Student: The target is a DUF5678 domain-containing protein from the Asgard group.

Target sequence: MSVLIKNVKKELYARFKAKAAMKGLKLSEAFEEAMIKWINEDSPQTEEDKERALNNATLRRIRAELIKEHENEWVVISSGKLIGIYTDRERAIKAIRENNLEGKCNIVTPVKPLRRKVSIRYRRKE

Starting nanobody, numbered sequentially along the chain: EVQLVESGGGVVQPGGSLRLSCVASRIDSGYNVMAWYRQTPGNQRDWLATIGVNGTTNYADSVKGRFTVSRDNAKNTVYLQMNSLRPEDTALYYCRDLNYFYWGQGTLVTVSS

In silico complex, binder last:
């Protein structure tokens, strides 16, 4: 989906683009991350929903590249960031404790191809 | 622009040791999963080791016990300590950021008599 936004402050947008580049994000990925955080800011259930959305966005971004060399290895994602890659599930789960992530919404999953393409018009599972 | 620069490669005898460095710029590598790979001519790059955000490490079976990955976040640097080197360790060695998939340009290690 393409969107045109007018009257954005030039200095603010320049700083936003610079931060996206520092994080290695496409501009669209940086906007998605920012919109997720803003939309979920004020709900009592928002922190878990925000964490889940950030984690899913990260998994979506990294899956195709990691499959090339790490297929069927296990990733841990927390707070929208890849934390580590592990050779098996047991080590990945152990890493939750070792990285002090027990109280957070985490992804622990093997890196596998998607079985079918998810349409961007469907609601994503969290 | 993000850059990863490897150094420390060279020629070493079998059984010897080398320490490779990977200096990052324009990212704080301490917040990223960093990895070491190597490549021989005509082959794909092989994963060797990762170091996670809080320092948890993993190794490929072929190098476990001989290679050690570490980091110095104050210098924005990741290291690969290579001990008990063998001729089959001869390769071009790369570091990589696995959060955003940047590669370095590589440093050559040659293990020969």
């Amino acid at each position: 989906m393409s969107v045109l936004i007018k009257n954005v402050k030039k200095e603010l947008y320049a700083r936003f683009k610079a931060k996206a580049a520092m994080k290695g994000l496409k501009l669209s990925e940086a906007f998605e991350e920012a919109m997720i955080k803003w939309i979920n800011e004020d709900s009592p259930q928002t922190e878990e929903d925000k964490e889940r959305a950030l984690n899913n966005a990260t998994l979506r971004r990294i899956r195709a590249e990691l499959i090339k060399e790490h297929e069927n290895e296990w990733v841990v994602i927390s707070s929208g960031k890849l934390i580590g890659i592990y050779t098996d599930r047991e080590r990945a789960i152990k890493a939750i404790r070792e990285n002090n992530l027990e109280g957070k919404c985490n992804i622990v999953t093997p890196v596998k191809p998607l079985r079918r393409k998810v349409s961007i018009r469907y609601r994503r599972k969290e | 622009e993000v850059q990863l620069v490897e150094s420390g490669g060279g020629v070493v005898q079998p059984g010897g040791s080398l320490r490779l460095s990977c200096v990052a710029s324009r990212i704080d590598s301490g917040y990223n999963v960093m990895a070491w790979y190597r490549q021989t001519p005509g082959n794909q790059r092989d994963w060797l080791a990762t170091i996670g955000v809080n320092g948890t490490t993993n190794y490929a079976d072929s190098v476990k016990g001989r290679f050690t990955v570490s980091r110095d976040n104050a210098k924005n640097t990741v290291y690969l300590q290579m001990n008990s080197l063998r001729p089959e360790d001869t390769a071009l060695y790369y570091c990589r950021d696995l959060n955003y998939f940047y590669w370095g340009q590589g440093t050559l290690v040659t293990v020969s008599s």

Tutor: All structures here are modeled, so every effect on binding is a prediction, not a measurement.

Student: How does Phe101Gly compare with the starting nanobody?

Tutor: It probably underperforms, so the start remains the parent sequence. Phe101, in the binder's CDR3, rests against Ile62, Glu65 and Leu66 on a target helix. With glycine, the complex cannot be modeled reliably, which suggests that the ring is a hydrophobic anchor.

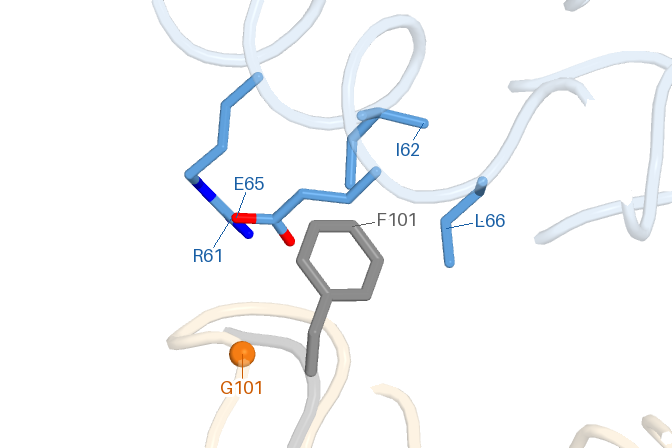
Phe101Gly beside target Arg61, Ile62, Glu65 and Leu66, with the old side chain gray, the new residue orange and the target's residues blue. Each close-up shows one of several predicted models, with close polar atoms joined by dashes; the text follows the consensus of the predictions, so the two can differ.

Student: Does Thr56Glu favor or disfavor binding?

Tutor: The prediction favors it. Thr56 in CDR2 only grazes target Tyr86, Glu98 and Asn99. The longer glutamate lies against Tyr86 and forms a salt bridge with target Arg91. These gains seem to outweigh the like charge of nearby Glu98 and the loss of binder Tyr100's packing against target Gly24 and Leu25. Glu56 joins the parent sequence.

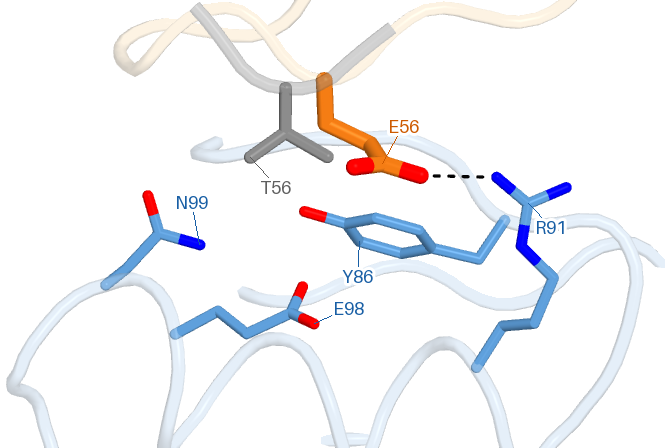
Thr56Glu with target Tyr86, Arg91, Glu98 and Asn99.

Student: So if I introduce Tyr31Asn, does binding go down?

Tutor: No, it is predicted to hold steady. Tyr31 in CDR1 hydrogen-bonds through its backbone to target Lys81, whereas asparagine just brushes Lys81 and Leu82. Binder Asn32 also loses its hydrogen bond to Lys81, so these bonds appear dispensable. With nothing gained, Tyr31 stays.

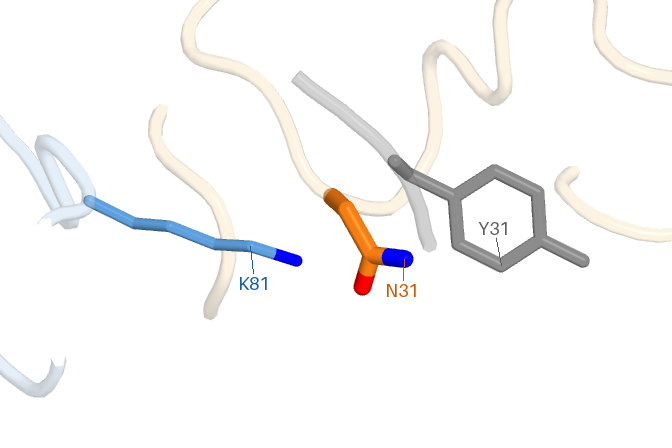
Tyr31Asn near target Lys81, with the old binder laid onto the new pose.

Student: What happens if we go with Tyr100Phe?

Tutor: Predicted binding gets weaker, and Tyr100 is kept. This CDR3 ring leans on target Arg61, but the phenylalanine variant has no dependable pose. Only a hydroxyl is removed, and the packing contact doesn't explain why that matters.

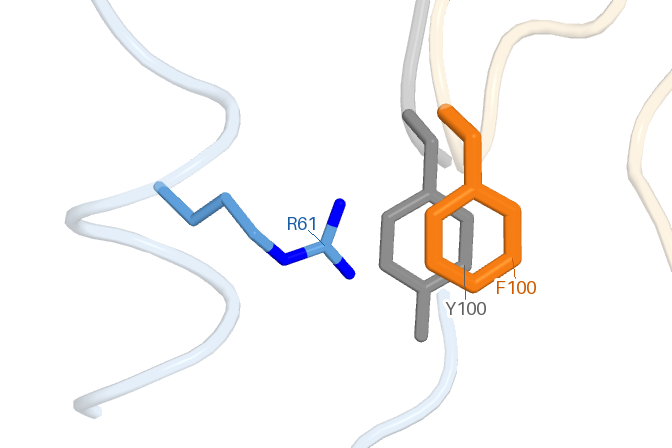
Tyr100Phe next to target Arg61.

Student: True or false: Val33Glu would boost affinity.

Tutor: False; predicted affinity falls sharply, so Val33 stays. This CDR1 valine sits against Leu82 and Ile83 on a target strand. Glutamate leaves the pose uncertain, plausibly because burying a charge against hydrophobic side chains means stripping away its water without compensation.

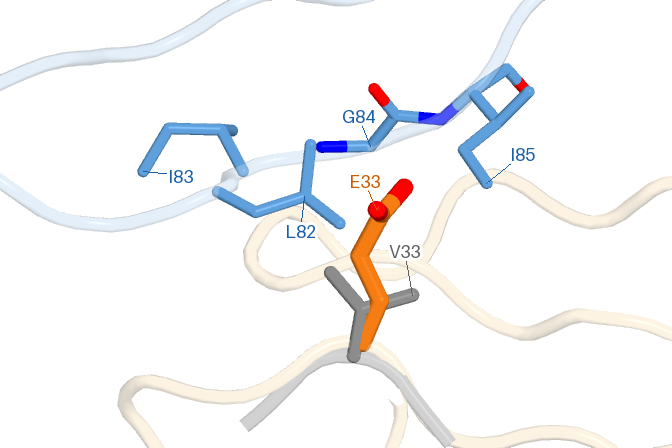
Val33Glu laid onto the earlier design's pose, with target Leu82, Ile83, Gly84 and Ile85.

Student: How does Gly52Ser measure up against the parent sequence?

Tutor: It probably outperforms it by a wide margin, and is carried forward. Gly52 in CDR2 hardly reaches target Ile83 and Gly84. Serine nestles against Gly84 and Tyr86 and hydrogen-bonds to the backbone of Ile85. It likely fills a small gap while giving a polar partner to the strand's backbone.

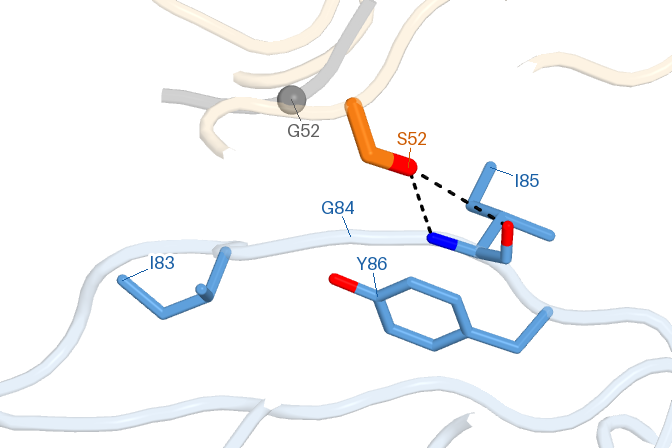
Gly52Ser with target Ile83, Gly84, Ile85 and Tyr86.

Student: Is Gly30Trp favorable or unfavorable for binding?

Tutor: Neither, in the prediction, so Gly30 remains. Neither residue makes lasting contact with the target from this CDR1 position, so the large ring apparently has nothing to grip. Elsewhere, binder Asn99 gains packing against target Leu82, while binder Tyr37 loses its packing against target Glu69.

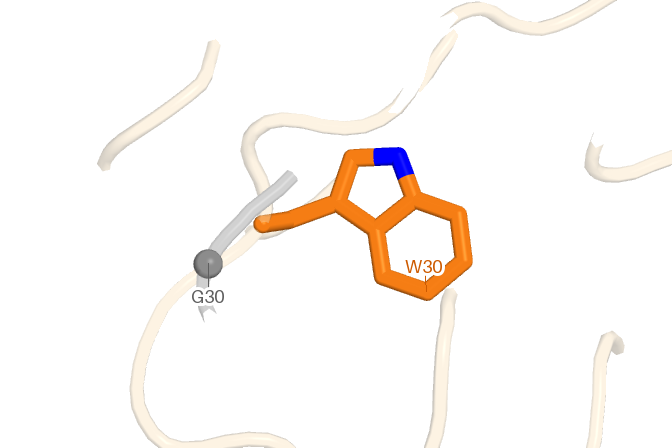
Gly30Trp, with the old binder laid onto the new pose and no target residue close enough to draw.

Student: If I introduce Ser29Asp/Asn58Leu, does binding drop?

Tutor: No, it is expected to go up, and both replacements enter the parent sequence. Ser29 in CDR1 has no consistent partner, while aspartate forms a salt bridge with target Lys81. In CDR2, Asn58's hydrogen bond to the backbone of target Ile85 gives way to leucine packing against that residue. Both pairings make chemical sense, but this step cannot divide the credit.

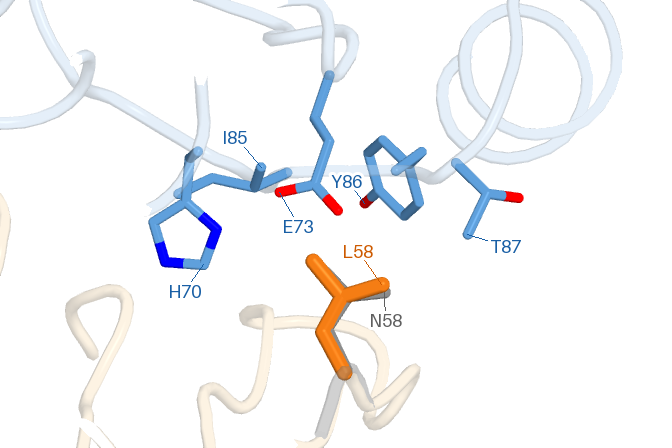
Asn58Leu with target His70, Glu73, Ile85, Tyr86 and Thr87.

Student: What does Arg96Leu do to binding?

Tutor: It weakens in the model, so Arg96 is retained. This CDR3 arginine lies against target Glu65 and forms a salt bridge with it; leucine makes no lasting contact. Binder Tyr37 also loses a hydrogen bond to target Glu69, and Tyr100 its packing against target Arg61. New packing between binder Leu58 and target His70 apparently cannot compensate.

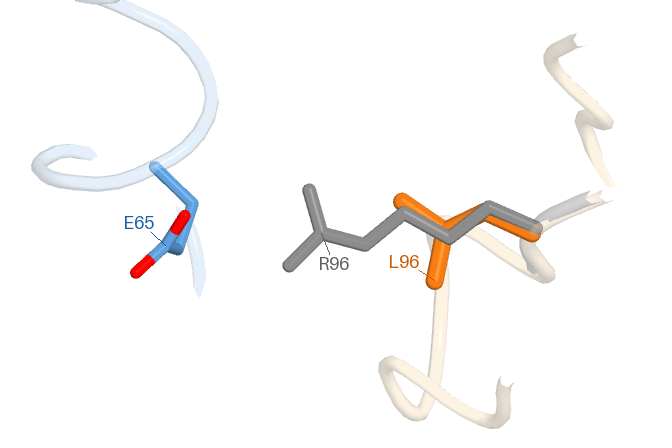
Arg96Leu opposite target Glu65.

Student: True or false: Gly30Ala would raise affinity.

Tutor: False; computed affinity stays level, and glycine is kept. In the current parent sequence it skims target Lys81, while alanine has no regular contact. Like tryptophan, alanine suggests that this position contributes little.

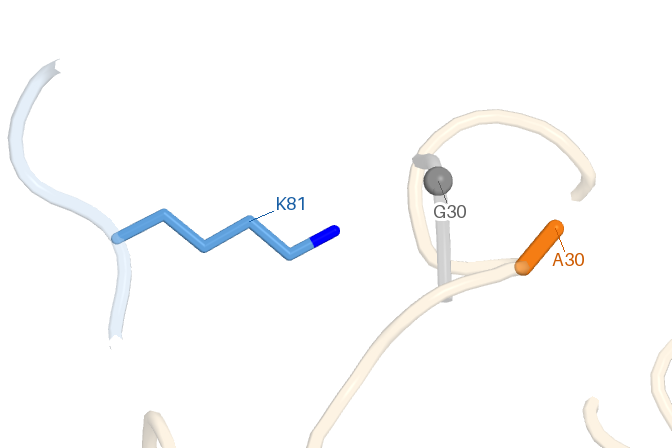
Gly30Ala near target Lys81.

Student: How do you rate Val53Ile against the parent sequence?

Tutor: It probably matches it, so Val53 stays. Both CDR2 residues pack against target Ile83 and make a backbone-to-backbone hydrogen bond with it, so the extra carbon seems to add little. Binder Glu56 is no longer close to target Glu98, without evident benefit.

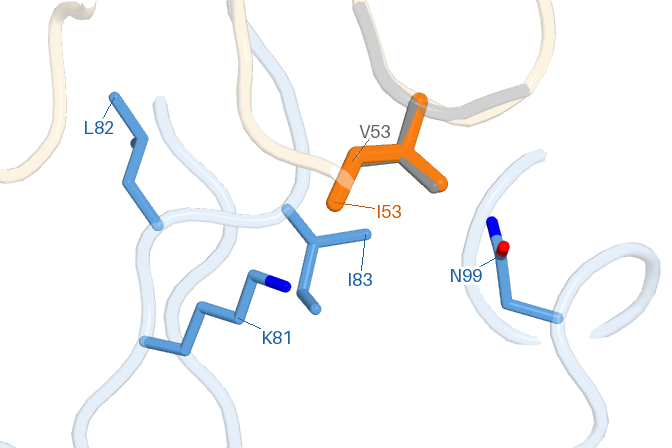
Val53Ile with target Lys81, Leu82, Ile83 and Asn99.

Student: Does Asp29Glu/Ser52Leu help or hurt binding?

Tutor: It is predicted to hurt badly, and neither replacement is kept. The parent sequence has Asp29 paired with target Lys81 and Ser52 fitted against the target strand, but the variant cannot be placed with confidence. Glutamate preserves the charge, whereas leucine adds bulk and removes a hydroxyl. That makes leucine the likelier cause, though this step doesn't isolate it.

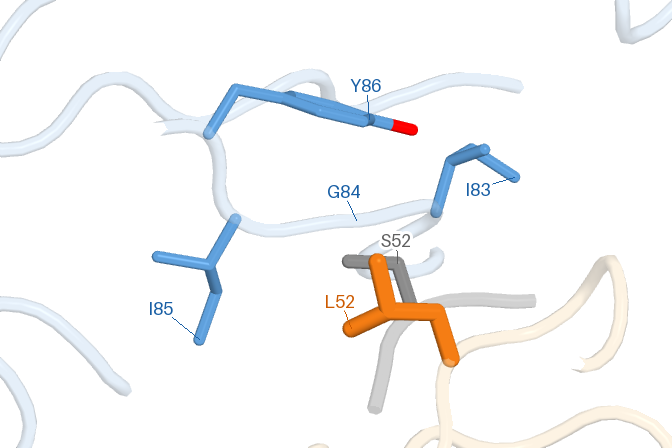
Ser52Leu with target Ile83, Gly84, Ile85 and Tyr86.

Student: So with Phe101Ser, does binding go down?

Tutor: Yes, it drops steeply in the prediction, so Phe101 stays. Serine keeps none of the ring's packing against target Ile62, Glu65 and Leu66. Binder Tyr100 also loses target Arg61, and Tyr31 its backbone bond to target Lys81, although binder Asn99 now touches Lys81. Together with the glycine result, this suggests that the helix needs a large hydrophobic partner.

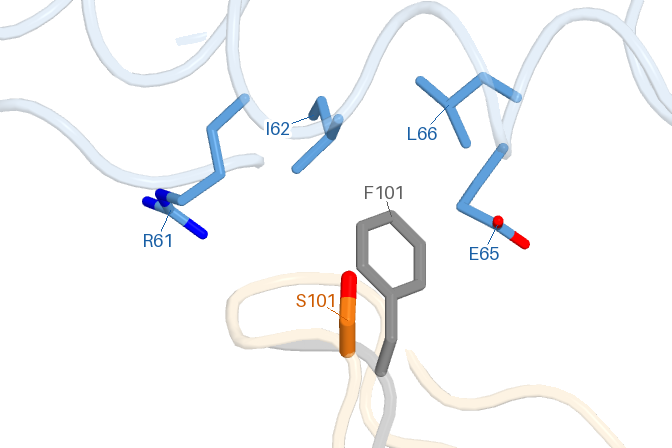
Phe101Ser with target Arg61, Ile62, Glu65 and Leu66.

Student: What happens if we choose Arg96Glu?

Tutor: Modeled binding gets much weaker, and the parent sequence is unchanged. The salt bridge and packing with target Glu65 disappear, as does binder Tyr37's hydrogen bond to target Glu69. Glutamate finds no stable partner, and repulsion from this acidic helix face may explain why it costs more than leucine.

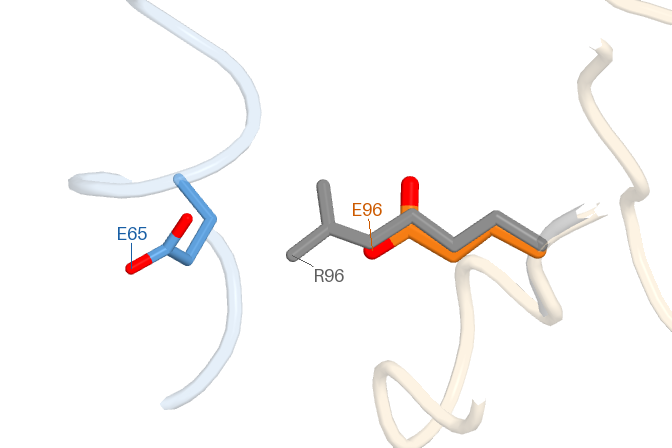
Arg96Glu opposite target Glu65.

Student: True or false: Ser52Tyr/Leu58Asn would strengthen binding.

Tutor: False; expected affinity plunges, and both are discarded. Ser52 and Leu58 normally meet the target strand around Ile85, but this variant yields no trustworthy pose. Earlier parent sequences accommodate Asn58, so crowding by tyrosine is a reasonable suspicion, although the pair cannot prove it.

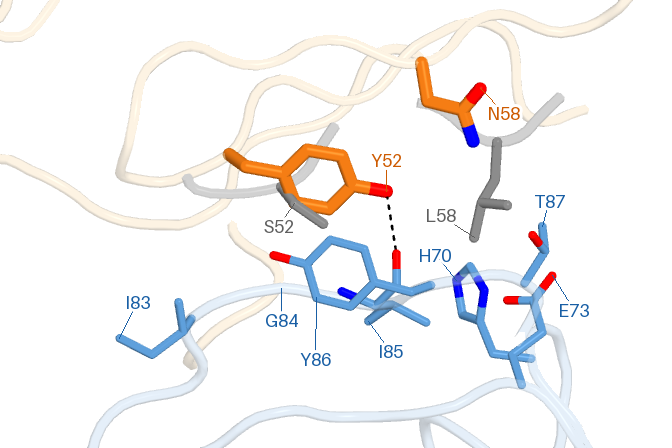
Ser52Tyr/Leu58Asn with target His70, Glu73, the stretch from Ile83 to Tyr86, and Thr87.

Student: How does Asn99Met fare against the parent sequence?

Tutor: Probably about the same, so asparagine stays. The binder's Asn99, in CDR3, packs against target Leu82 and hydrogen-bonds to its backbone. Methionine gives up that bond but packs against target Thr58, Lys81 and Leu82, keeping the binder's backbone bond to target Arg61. Binder Val33 loses contact with target Ile83. The gains and losses seem to cancel.

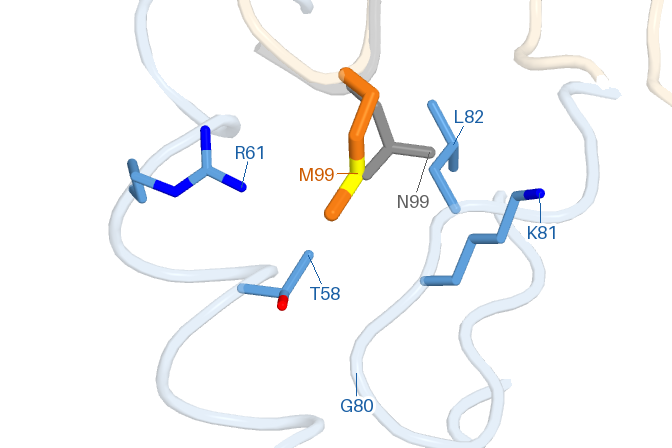
Asn99Met with target Thr58, Arg61, Gly80, Lys81 and Leu82.

Student: Would Arg96Ser favor or disfavor binding?

Tutor: It disfavors predicted binding, so arginine remains. Serine loses the hold on target Glu65. Binder Tyr37 again loses its bond to target Glu69, and binder Leu98 stops packing against target Leu66. Hydrophobic, acidic and small polar replacements all fall short, pointing to a need for both reach and positive charge.

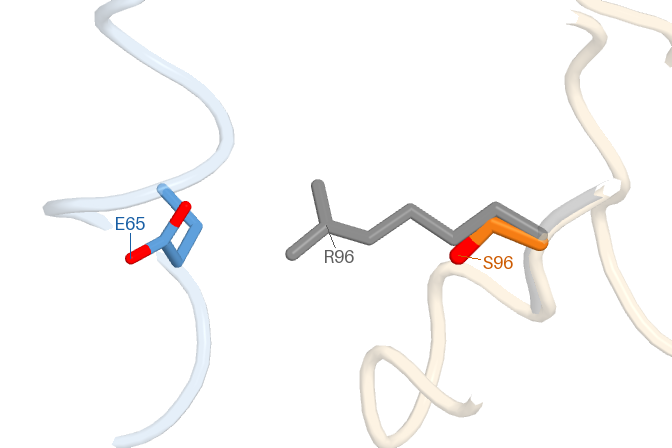
Arg96Ser opposite target Glu65.

Student: If I introduce Ser52Val, does binding fall?

Tutor: Yes, the model has it falling, and Ser52 is kept. Valine packs against target Gly84 and Ile85 but loses Tyr86 and the hydrogen bond to Ile85's backbone. Binder Asn32 gains contacts with target Leu82 and Ile83, and Val33 shifts from Ile83 to Gly84. Backbone bonds from binder Tyr31 to target Lys81 and from Val53 to target Ile83 are lost. Even this modest, branched side chain seems to disturb the fit along the strand.

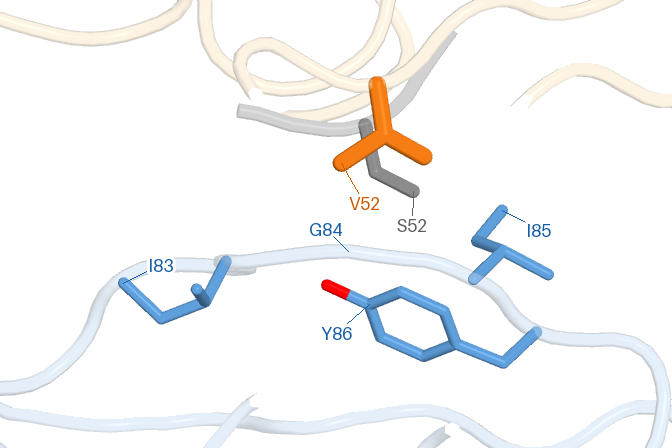
Ser52Val with target Ile83, Gly84, Ile85 and Tyr86.

Student: What becomes of binding with Asn54Gly?

Tutor: It is roughly unchanged in the prediction, so Asn54 stays. This CDR2 asparagine packs against target Tyr86 and hydrogen-bonds to it and to Glu98; glycine merely grazes the target's Asn99. Binder Glu56 is also no longer near Glu98. Reduced repulsion might offset the loss, or those bonds may be worth little.

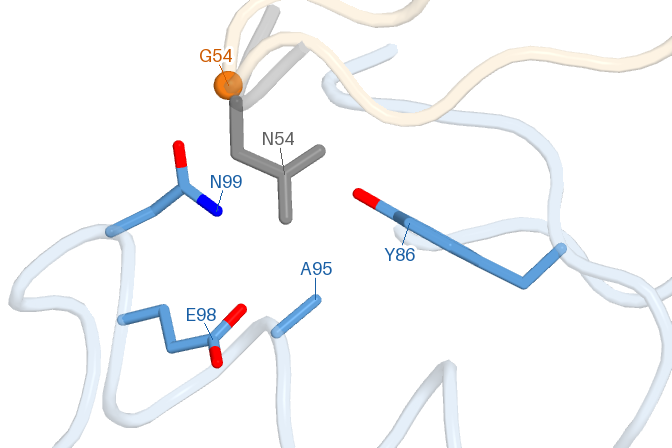
Asn54Gly with target Tyr86, Ala95, Glu98 and Asn99.

Student: Which design is best overall, and what does this target want?

Tutor: The best carries Ser29Asp/Gly52Ser/Thr56Glu/Asn58Leu. It is predicted to bind far better than the start, with a confidently modeled interface.

Final sequence: EVQLVESGGGVVQPGGSLRLSCVASRIDDGYNVMAWYRQTPGNQRDWLATISVNGETLYADSVKGRFTVSRDNAKNTVYLQMNSLRPEDTALYYCRDLNYFYWGQGTLVTVSS

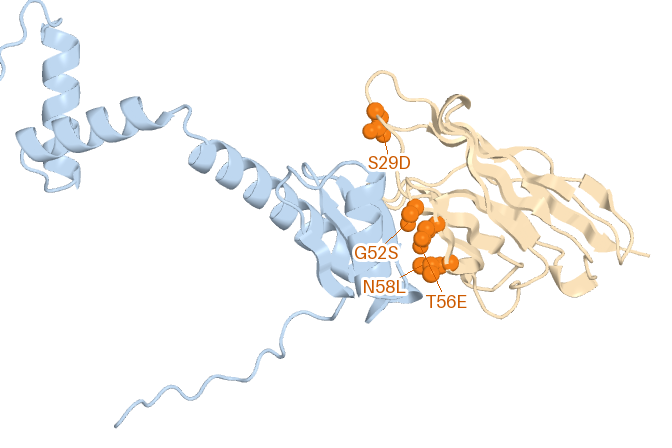
The whole final complex, with the target pale blue, the binder pale orange and side chains that differ from the start as orange spheres.

Against the target helix, the predictions favor a large hydrophobic ring, Phe101, on Ile62 and Leu66, a long positive side chain, Arg96, at Glu65, and tyrosine over phenylalanine at binder position 100, beside Arg61. Framework residues Tyr37 and Trp47 meet target Glu69 and His70, though neither is varied here.

Along the target strand, they favor hydrophobic Val33 on Leu82 and Ile83, valine or isoleucine at binder position 53, and especially the small, hydrogen-bonding Ser52 at Ile85's backbone. Acidic Glu56 suits target Arg91. Asp29 at target Lys81 and Leu58 on target Ile85 are favored as a pair.

Binder positions 30, 31, 54 and 99 tolerate the replacements tried, without gain. The predictions argue against shrinking Phe101, removing or reversing Arg96's charge, putting an acid at binder position 33, or adding bulk beyond serine at position 52.